Q: The target is a DUF3310 domain-containing protein from Acetobacteraceae, and the binder is an 82-residue minibinder. Which surface of the target does the binder cover?
Target sequence: MADHPASAAPAAITYRHPSGVACIDIARHMSFCLGNAVRCVWRGWRASTHDGTSDLQHAVFYIHEWLGMEIRPRMPLSRRITDAVQRFAAVDDDACFSTIIRDLCRADFTHGNENAARHALNLITAEMERRKETQKMQDRETA
Starting binder sequence: SIKDQARALKLELPPFPGDPSKGEKLEILEFAALMYKDQLEDLKEDVEADPDAESDPEIQKIIKEAEELIAEVEKMIEELEK

The predicted pose of the binder on its target:
Amino acid sequence: MADHPASAAPAAITYRHPSGVACIDIARHMSFCLGNAVRCVWRGWRASTHDGTSDLQHAVFYIHEWLGMEIRPRMPLSRRITDAVQRFAAVDDDACFSTIIRDLCRADFTHGNENAARHALNLITAEMERRKETQKMQDRETA
Amino acid sequence: SIKDQARALKLELPPFPGDPSKGEKLEILEFAALMYKDQLEDLKEDVEADPDAESDPEIQKIIKEAEELIAEVEKMIEELEK
């Protein structure tokens, strides 16, 4: 479904993980920045009705904000988030997407975890570069 | 501990990436309100079950500040929807 001309409302999340776990089931338990990174990746990874690259750029923004915090909140690890992540991880879908989400969770819920956030950042950045290269080839082919 | 849980609930206004549209700002603010309300509700339930926590002025200050920040976020949403 196309956005209306004013583009005032962001596109709905169209990616449905086959585990049945929704984005909010994970993101609500996270720090604001990493929870928003999850939301942005979830919306932008398989966007069908909008430019998902902008969402991935926003995820990068939030991961950098989290990495730049002087004191990063250590989020409580509850049964609810543990169960959601286990259900999510039990169903294969897109390995790169799944790794990104699990890395962002690992960053919030384990001690000494800056490396997990940087790994997710690297994966998101690589996907953005792949999309940019694909667009360049398409533009040449239709010019 | 409940005190550690409360300190993790140190809420600030969410940053906006780049130059977001009105709709993108609304989505970010609505998401913030949802997350903050859920996390505050969890804290309040734990505090109400613990008399020492319920009477702790540091915890009560954190709850009040979280409520004020959520109200500010909701006011920003209302202003954008005018």
């Amino acid at each position: 479904m196309a956005d209306h001309p004013a583009s005032a409302a962001p596109a709905a999340i169209t990616y449905r993980h086959p585990s049945g776990v929704a984005c909010i089931d994970i993101a609500r338990h996270m720090s604001f920045c990493l929870g928003n990174a999850v939301r942005c990746v979830w919306r932008g990874w398989r966007a069908s009705t909008h430019d998902g690259t902008s969402d991935l750029q926003h995820a990068v923004f939030y991961i950098h904000e989290w990495l730049g915090m002087e004191i990063r909140p250590r989020m409580p690890l509850s049964r609810r988030i543990t169960d959601a992540v286990q259900r999510f991880a039990a169903v294969d879908d897109d390995a790169c997407f799944s790794t990104i989400i699990r890395d962002l969770c690992r960053a919030d819920f384990t001690h000494g975890n800056e490396n997990a956030a940087r790994h997710a950042l690297n994966l998101i950045t690589a996907e953005m570069e792949r999309r940019k290269e694909t667009q360049k080839m398409q533009d040449r082919e239709t010019a | 501990s409940i005190k550690d849980q409360a300190r993790a609930l140190k809420l600030e206004l969410p940053p906006f990436p780049g130059d977001p549209s009105k709709g993108e700002k609304l989505e970010i603010l609505e998401f913030a309100a949802l997350m903050y309300k859920d996390q505050l509700e969890d804290l309040k339930e734990d505090v109400e079950a613990d008399p020492d926590a319920e009477s702790d002025p540091e915890i009560q200050k954190i709850i009040k500040e979280a409520e004020e920040l959520i109200a500010e976020v909701e006011k920003m949403i209302e202003e954008l929807e005018k």

A: Mostly a helical surface that is part greasy, part positively charged. The target's Phe32, Phe61 and Tyr62 form an aromatic patch with His58 beside it, while Ile24, Ala27, Gly35 and Asn36 line a shallower stretch. Arg28, Arg39, Arg43 and Arg80 supply the charge. The binder lays a proline-rich loop (Pro14, Pro15, Pro17) on the aromatics and runs its second helix along the rest. There, Phe31 sits among Ile24, Ala27, Gly35, Asn36 and Arg39, and the acids Glu27, Asp38 and Asp42 face arginines. The structures and the binding outcomes discussed here are all computational predictions, not measurements.

Q: Take three changes on the binder's second helix: glutamate 27 to alanine, alanine 32 to valine and aspartate 42 to histidine. How does that variant fare?

A: It scores far below the starting design, which stays the running best. Before the changes, Glu27 forms salt bridges with the target's Arg39 and Arg43, Asp42 forms one with Arg80, and Ala32 rests on Phe32. Afterwards the model finds no reliable placement for the binder, so there are no new contacts to read. Removing two acids that face arginines probably hurts, but the three changes can't be separated.

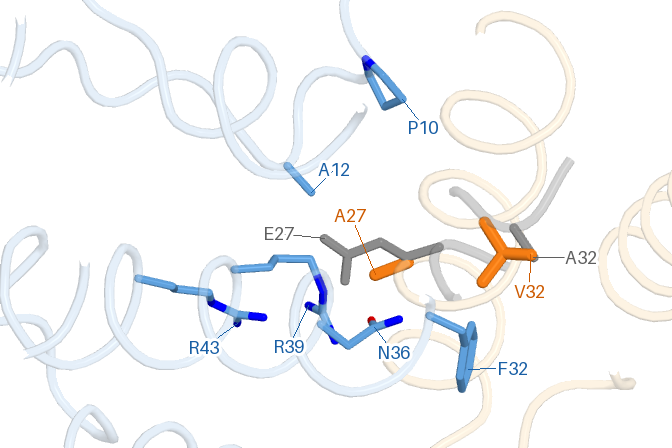
Glutamate 27 to alanine and alanine 32 to valine, old side chains in gray and new in orange, with target residues including Phe32, Arg39 and Arg43 in blue. Dashes in these pictures mark polar contacts in a single prediction; some don't hold up in repeat predictions, and the text doesn't count them.

Q: What about serine 21 to threonine, in a loop, with alanine 32 to glycine on the second helix?

A: This one scores above the running best and replaces it. Residue 21 has no steady contact with the target before or after. At 32, glycine has no side chain, and the contact with the target's Phe32 thins to almost nothing. The contacts don't explain the gain, and neither change can claim it.

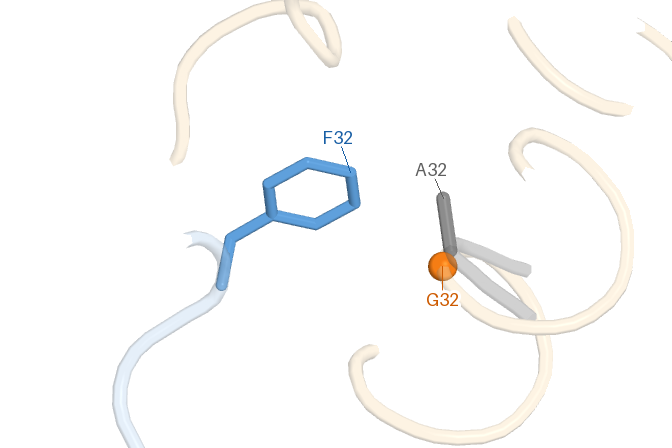
Alanine 32 to glycine, beside the target's Phe32.

Q: From that design, glutamate 27 becomes valine and aspartate 38 becomes proline, both on the second helix. Better or worse?

A: A far poorer predicted binder, so it is not carried forward. Val27 still touches the target's Arg39, but the salt bridges to Arg39 and Arg43 are gone. Pro38 leans on Arg28, which Asp38 only grazed, and Met35 gains Gly35 while Pro15 loses Phe32. A likely reason is that valine has no charge to offer two arginines, though the proline may share the blame.

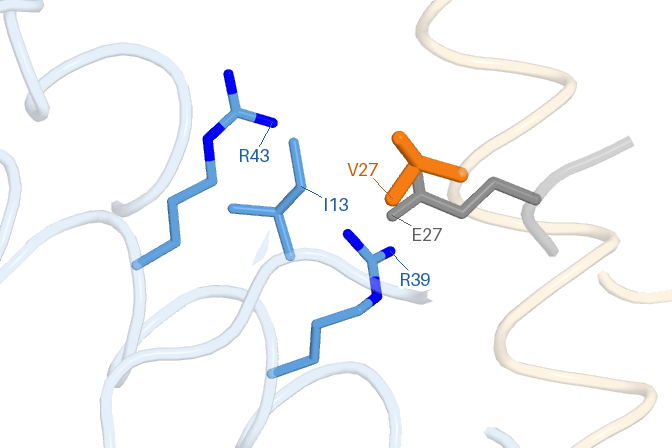
Glutamate 27 to valine, with the target's Ile13, Arg39 and Arg43.

Q: Next, leucine 34 to isoleucine and methionine 35 to lysine on the second helix, plus proline 57 to glutamate on the fourth?

A: Again the score falls far below the running best, which stands. Ile34 keeps the contact with the target's Ile24. Lys35 keeps Phe32 and adds Arg28 and Ser31. Residue 57 has no steady contact either way. Elsewhere, Glu27 no longer lies against Arg39, and Gln39 loses its hydrogen bond to the backbone of Met30. Those losses fit a weaker predicted interface, but which change causes them is unclear.

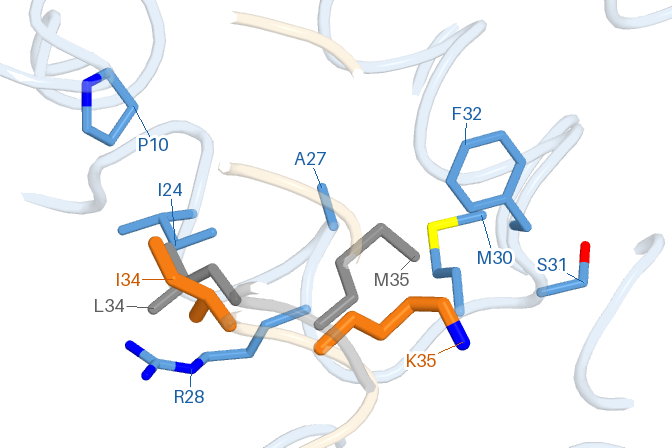
Leucine 34 to isoleucine and methionine 35 to lysine, with target residues including Ile24, Arg28, Ser31 and Phe32.

Q: Suppose methionine 35 to lysine comes instead with two loop changes, lysine 10 to asparagine and proline 20 to alanine?

A: That variant scores far above the running best and takes its place. Lys35 makes the same contacts as in the previous variant: Arg28, Ser31 and Phe32 on the target. Asn10 lightly meets Met69 and Pro73, and Ala20 grazes His58, where neither original residue had steady contact. The binder's Asp19 now hydrogen-bonds to His58, and Pro15 trades Phe32 for Glu65. The new polar contact at His58 may help, but the three changes arrive together and none can be singled out.

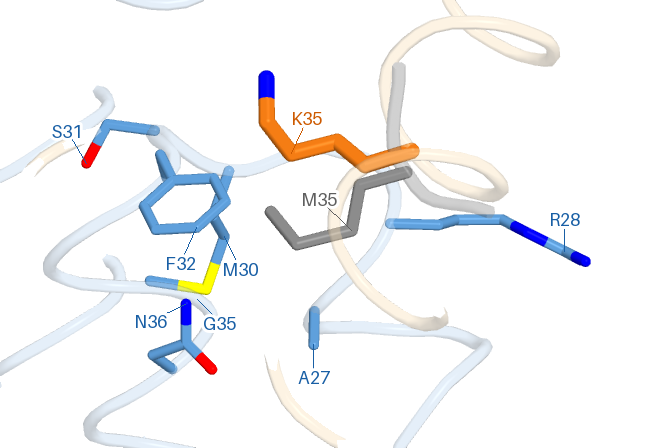
Methionine 35 to lysine, with target residues including Arg28, Ser31 and Phe32.

Q: Now leucine 34 to isoleucine on its own?

A: No real difference: it scores level with the running best, which is kept. Leu34 touches the target's Ile24 and Arg28; Ile34 keeps only Ile24. The two side chains are equally greasy and similar in size, which probably explains the small effect.

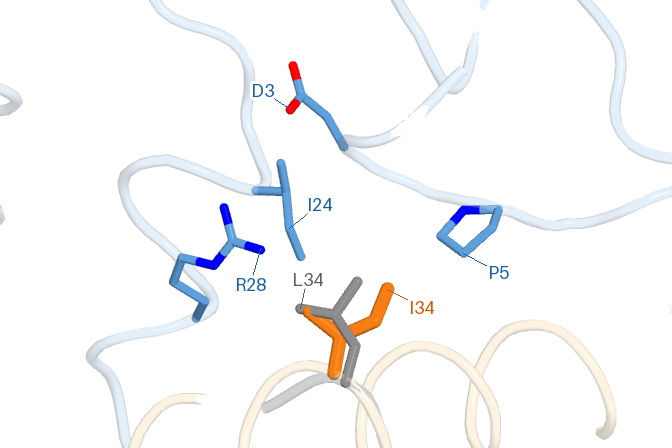
Leucine 34 to isoleucine, with target residues including Ile24 and Arg28.

Q: And lysine 35 to isoleucine, along with lysine 82 to glutamine at the chain's end?

A: The pair scores about even with the running best, so the design doesn't change. Ile35 still covers the target's Arg28 and Phe32 but leaves Ser31. Residue 82 has no steady contact in either form. Pro15 regains Phe32, while Leu34 loses Arg28. It seems that position 35 doesn't depend on a positive charge, since a greasy side chain does about as well.

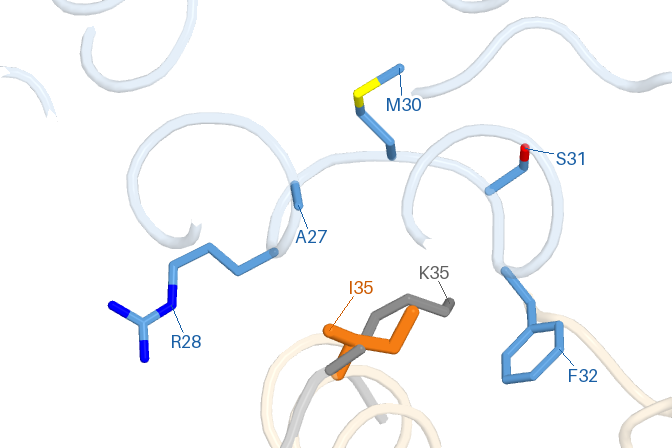
Lysine 35 to isoleucine, with target residues including Arg28, Ser31 and Phe32.

Q: Back to the acids: glutamate 27 to tyrosine, with aspartate 38 to glutamate?

A: Much worse: the variant scores far below the running best, which remains. Glu27 had salt bridges with the target's Arg39 and Arg43, and Asp38 had one with Arg28. With both changed, the model gives no trustworthy placement. Tyrosine can't replace glutamate's charge, which is the likelier problem, since glutamate 38 is still an acid.

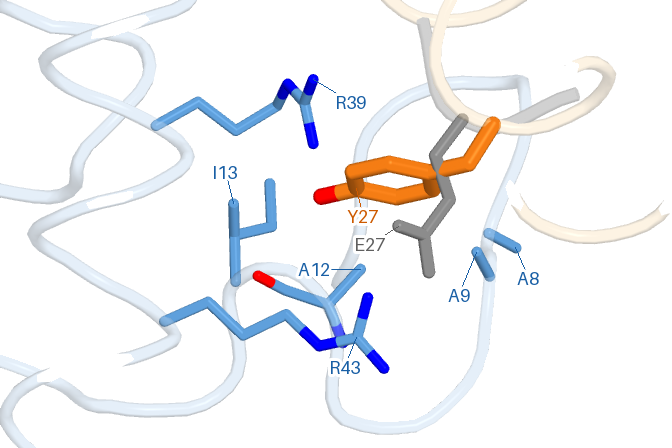
Glutamate 27 to tyrosine, with target residues including Arg39 and Arg43.

Q: What does leucine 34 to proline do, alone in the second helix?

A: It makes a far poorer predicted binder, and the running best holds. Leu34's contacts with the target's Ile24 and Arg28 vanish. Trouble also shows up away from the change: Ala8 leaves Met75 and Asp19 leaves His58, though Lys35 gains a hydrogen bond to the backbone of Met30. Proline disrupts helices, so the damage probably comes from a disturbed helix as well as a lost side chain.

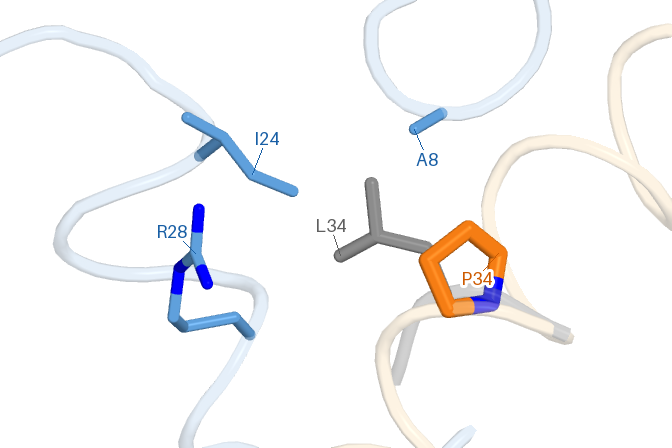
Leucine 34 to proline, with the target's Ala8, Ile24 and Arg28.

Q: Tyrosine 36 to methionine and glutamine 39 to asparagine, both on the second helix?

A: Together they score far below the running best and are dropped. Met36 still touches the target's Phe32, but without an aromatic ring. Gln39 bonds to the backbone of both Arg28 and Met30; the shorter Asn39 keeps the Arg28 backbone, adds a hydrogen bond to Arg28 itself and loses Met30. Asp19 also loses His58, and Ile28 loses Phe32. Asparagine's shorter reach may matter, but the pair can't be split.

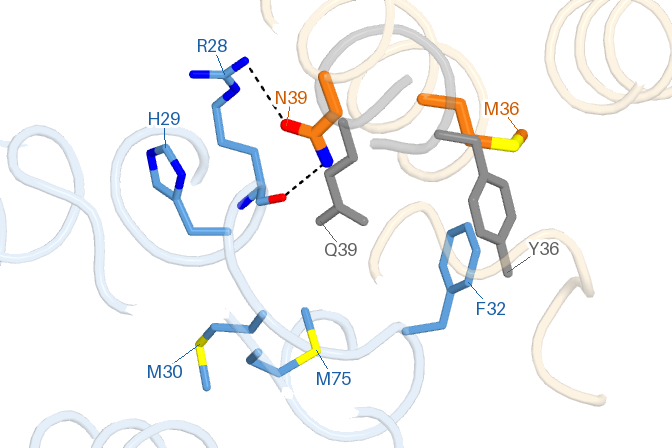
Tyrosine 36 to methionine and glutamine 39 to asparagine, with target residues including Arg28, Met30 and Phe32.

Q: Moving to the first helix, what of alanine 8 to serine?

A: The score stays about where it was, and the running best is unchanged. Ala8 touches the target's Met75 and Pro76; Ser8 keeps Met75 only. Both side chains are small, so little is disturbed.

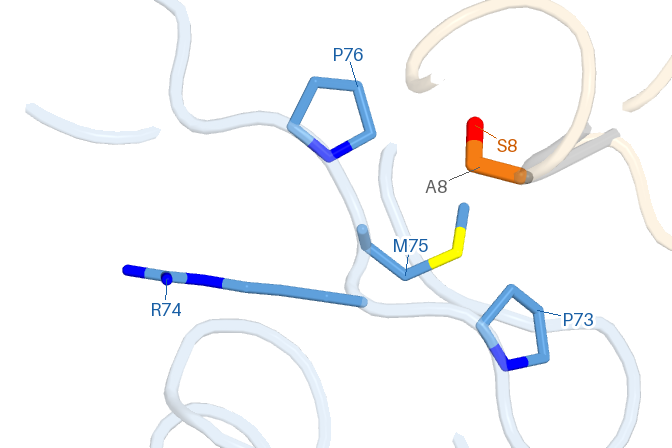
Alanine 8 to serine, with the target's Pro73, Arg74, Met75 and Pro76.

Q: Glutamate 24 to aspartate, at the start of the second helix?

A: This single change scores above the running best and becomes part of it. Glu24 sits close to the target's Asp55, a meeting of like charges. Asp24 escapes that and rests on His58 instead. Ile28 also gains Tyr62, while Pro15 gives up Phe61. Easing the repulsion between two acids is the likely benefit.

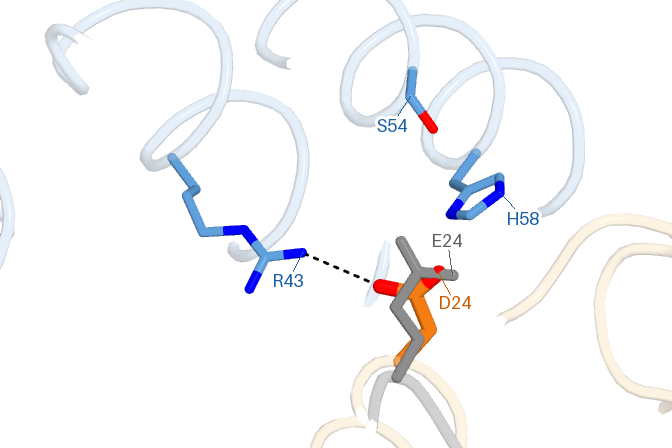
Glutamate 24 to aspartate, with the target's Arg43, Ser54 and His58.

Q: Alanine 8 again, this time to isoleucine?

A: Far below the running best, so Ala8 stays. Ile8 touches the same two target residues, Met75 and Pro76, and Lys35 picks up Arg28, but Phe31 loses its contact with Phe32. The bulkier side chain may crowd this spot and shift the binder, which would fit serine's harmless result.

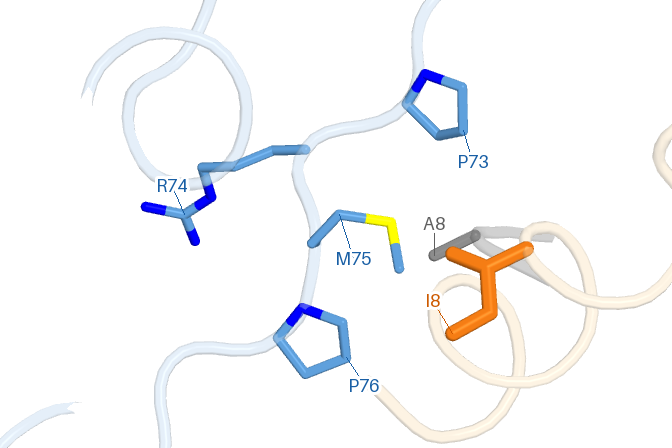
Alanine 8 to isoleucine, with the target's Pro73, Arg74, Met75 and Pro76.

Q: Three at once: proline 15 to asparagine, alanine 20 to glutamine and aspartate 38 to glutamine?

A: The variant is a far poorer predicted binder and is set aside. Asn15 makes a backbone hydrogen bond to the target's Tyr62, and Gln20 gains one to His58. Gln38 touches Ile24 and Arg28 but gives up the salt bridge to Arg28. Gln5, Leu13 and Pro14 each lose a contact, with Pro76, Phe32 and Cys33 respectively. Extra hydrogen bonds evidently don't make up for the rest; the lost charge at 38 is one plausible cause among three changes.

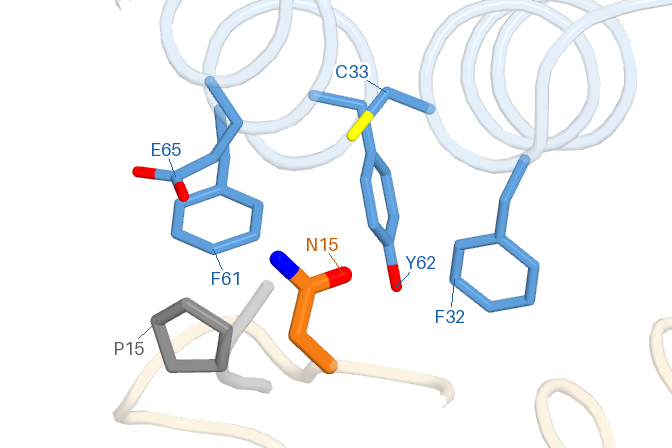
Proline 15 to asparagine, with the target's Phe32, Cys33, Phe61, Tyr62 and Glu65.

Q: Phenylalanine 31 to histidine, with aspartate 38 to glutamate?

A: A large drop, leaving the running best in place. Phe31 reaches six target residues: Ile24, Ala27, Phe32, Gly35, Asn36 and Arg39. His31 keeps only Ala27 and Arg39. Glu38 holds its salt bridge to Arg28 and adds Arg80, so charge isn't lacking there. The likelier cause is the smaller, more polar ring at 31.

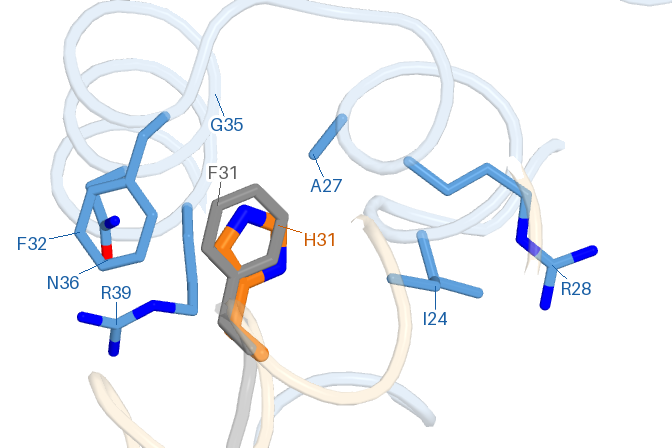
Phenylalanine 31 to histidine, with target residues including Ile24, Ala27, Phe32 and Arg39.

Q: And phenylalanine 31 to isoleucine, with alanine 8 to valine and aspartate 38 to tryptophan?

A: This too scores far below the running best, which is kept. Ile31 holds the target's Ile24 and Arg39 and meets Ile13, but loses Ala27, Phe32, Gly35 and Asn36. Val8 swaps Pro76 for Pro73 while keeping Met75. Trp38 covers Ile24 and Arg28 without a salt bridge. Isoleucine is greasy but lacks phenylalanine's broad ring, a plausible part of the loss, though all three changes could contribute.

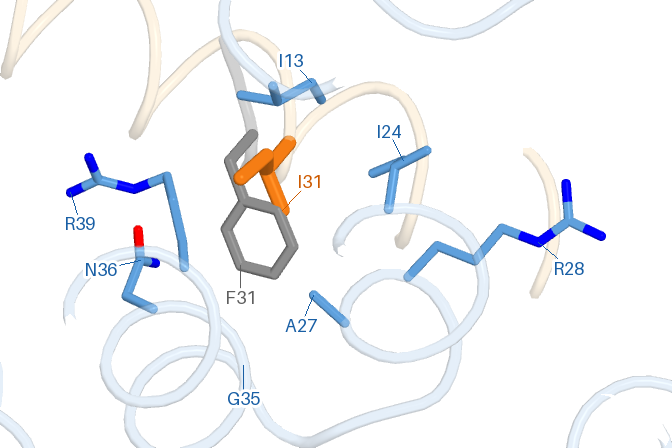
Phenylalanine 31 to isoleucine, with target residues including Ile24, Ala27, Gly35 and Arg39.

Q: Which design stands at the end, and how does it compare with the start?

A: The one carrying asparagine 10, alanine 20, threonine 21, aspartate 24, glycine 32 and lysine 35. It scores far above the starting design, as a prediction.
Final binder sequence: SIKDQARALNLELPPFPGDATKGDKLEILEFGALKYKDQLEDLKEDVEADPDAESDPEIQKIIKEAEELIAEVEKMIEELEK

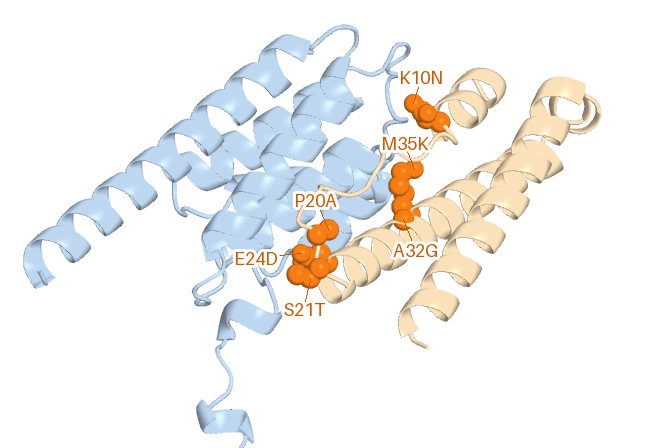
The whole final complex, target in pale blue and binder in pale orange, with the side chains that differ from the start as orange spheres.

Q: So what does this target want from a binder?

A: The predictions favor a broad aromatic at 31, filling the stretch from Ile24 to Arg39; histidine and isoleucine both do badly there, though always alongside other changes. They favor glutamate at 27, facing Arg39 and Arg43: alanine, valine and tyrosine all fall far short, again never alone. Aspartate at 38, opposite Arg28, is worth keeping, but no replacement is tested by itself; glutamate appears there only when 27 or 31 changes too, so its own effect stays unknown.

At 34, leucine or isoleucine serves and proline does not. Position 35 accepts lysine or isoleucine. Position 8 wants something small, alanine or serine, beside Met75 and Pro76; isoleucine is too much. At 24, aspartate is favored over glutamate, near Asp55 and His58. Tyr36 on Phe32 and Gln39 on the backbone of Arg28 and Met30 are best left alone, though they are only tested together. The loop prolines 14 and 17 cover the aromatic patch and are never changed, so their importance is only suggested by their contacts.

What to avoid is proline within the second helix, bulk at 8, and trading away the acid at 27. A new contact is no guarantee either: several variants gain some and still score far lower.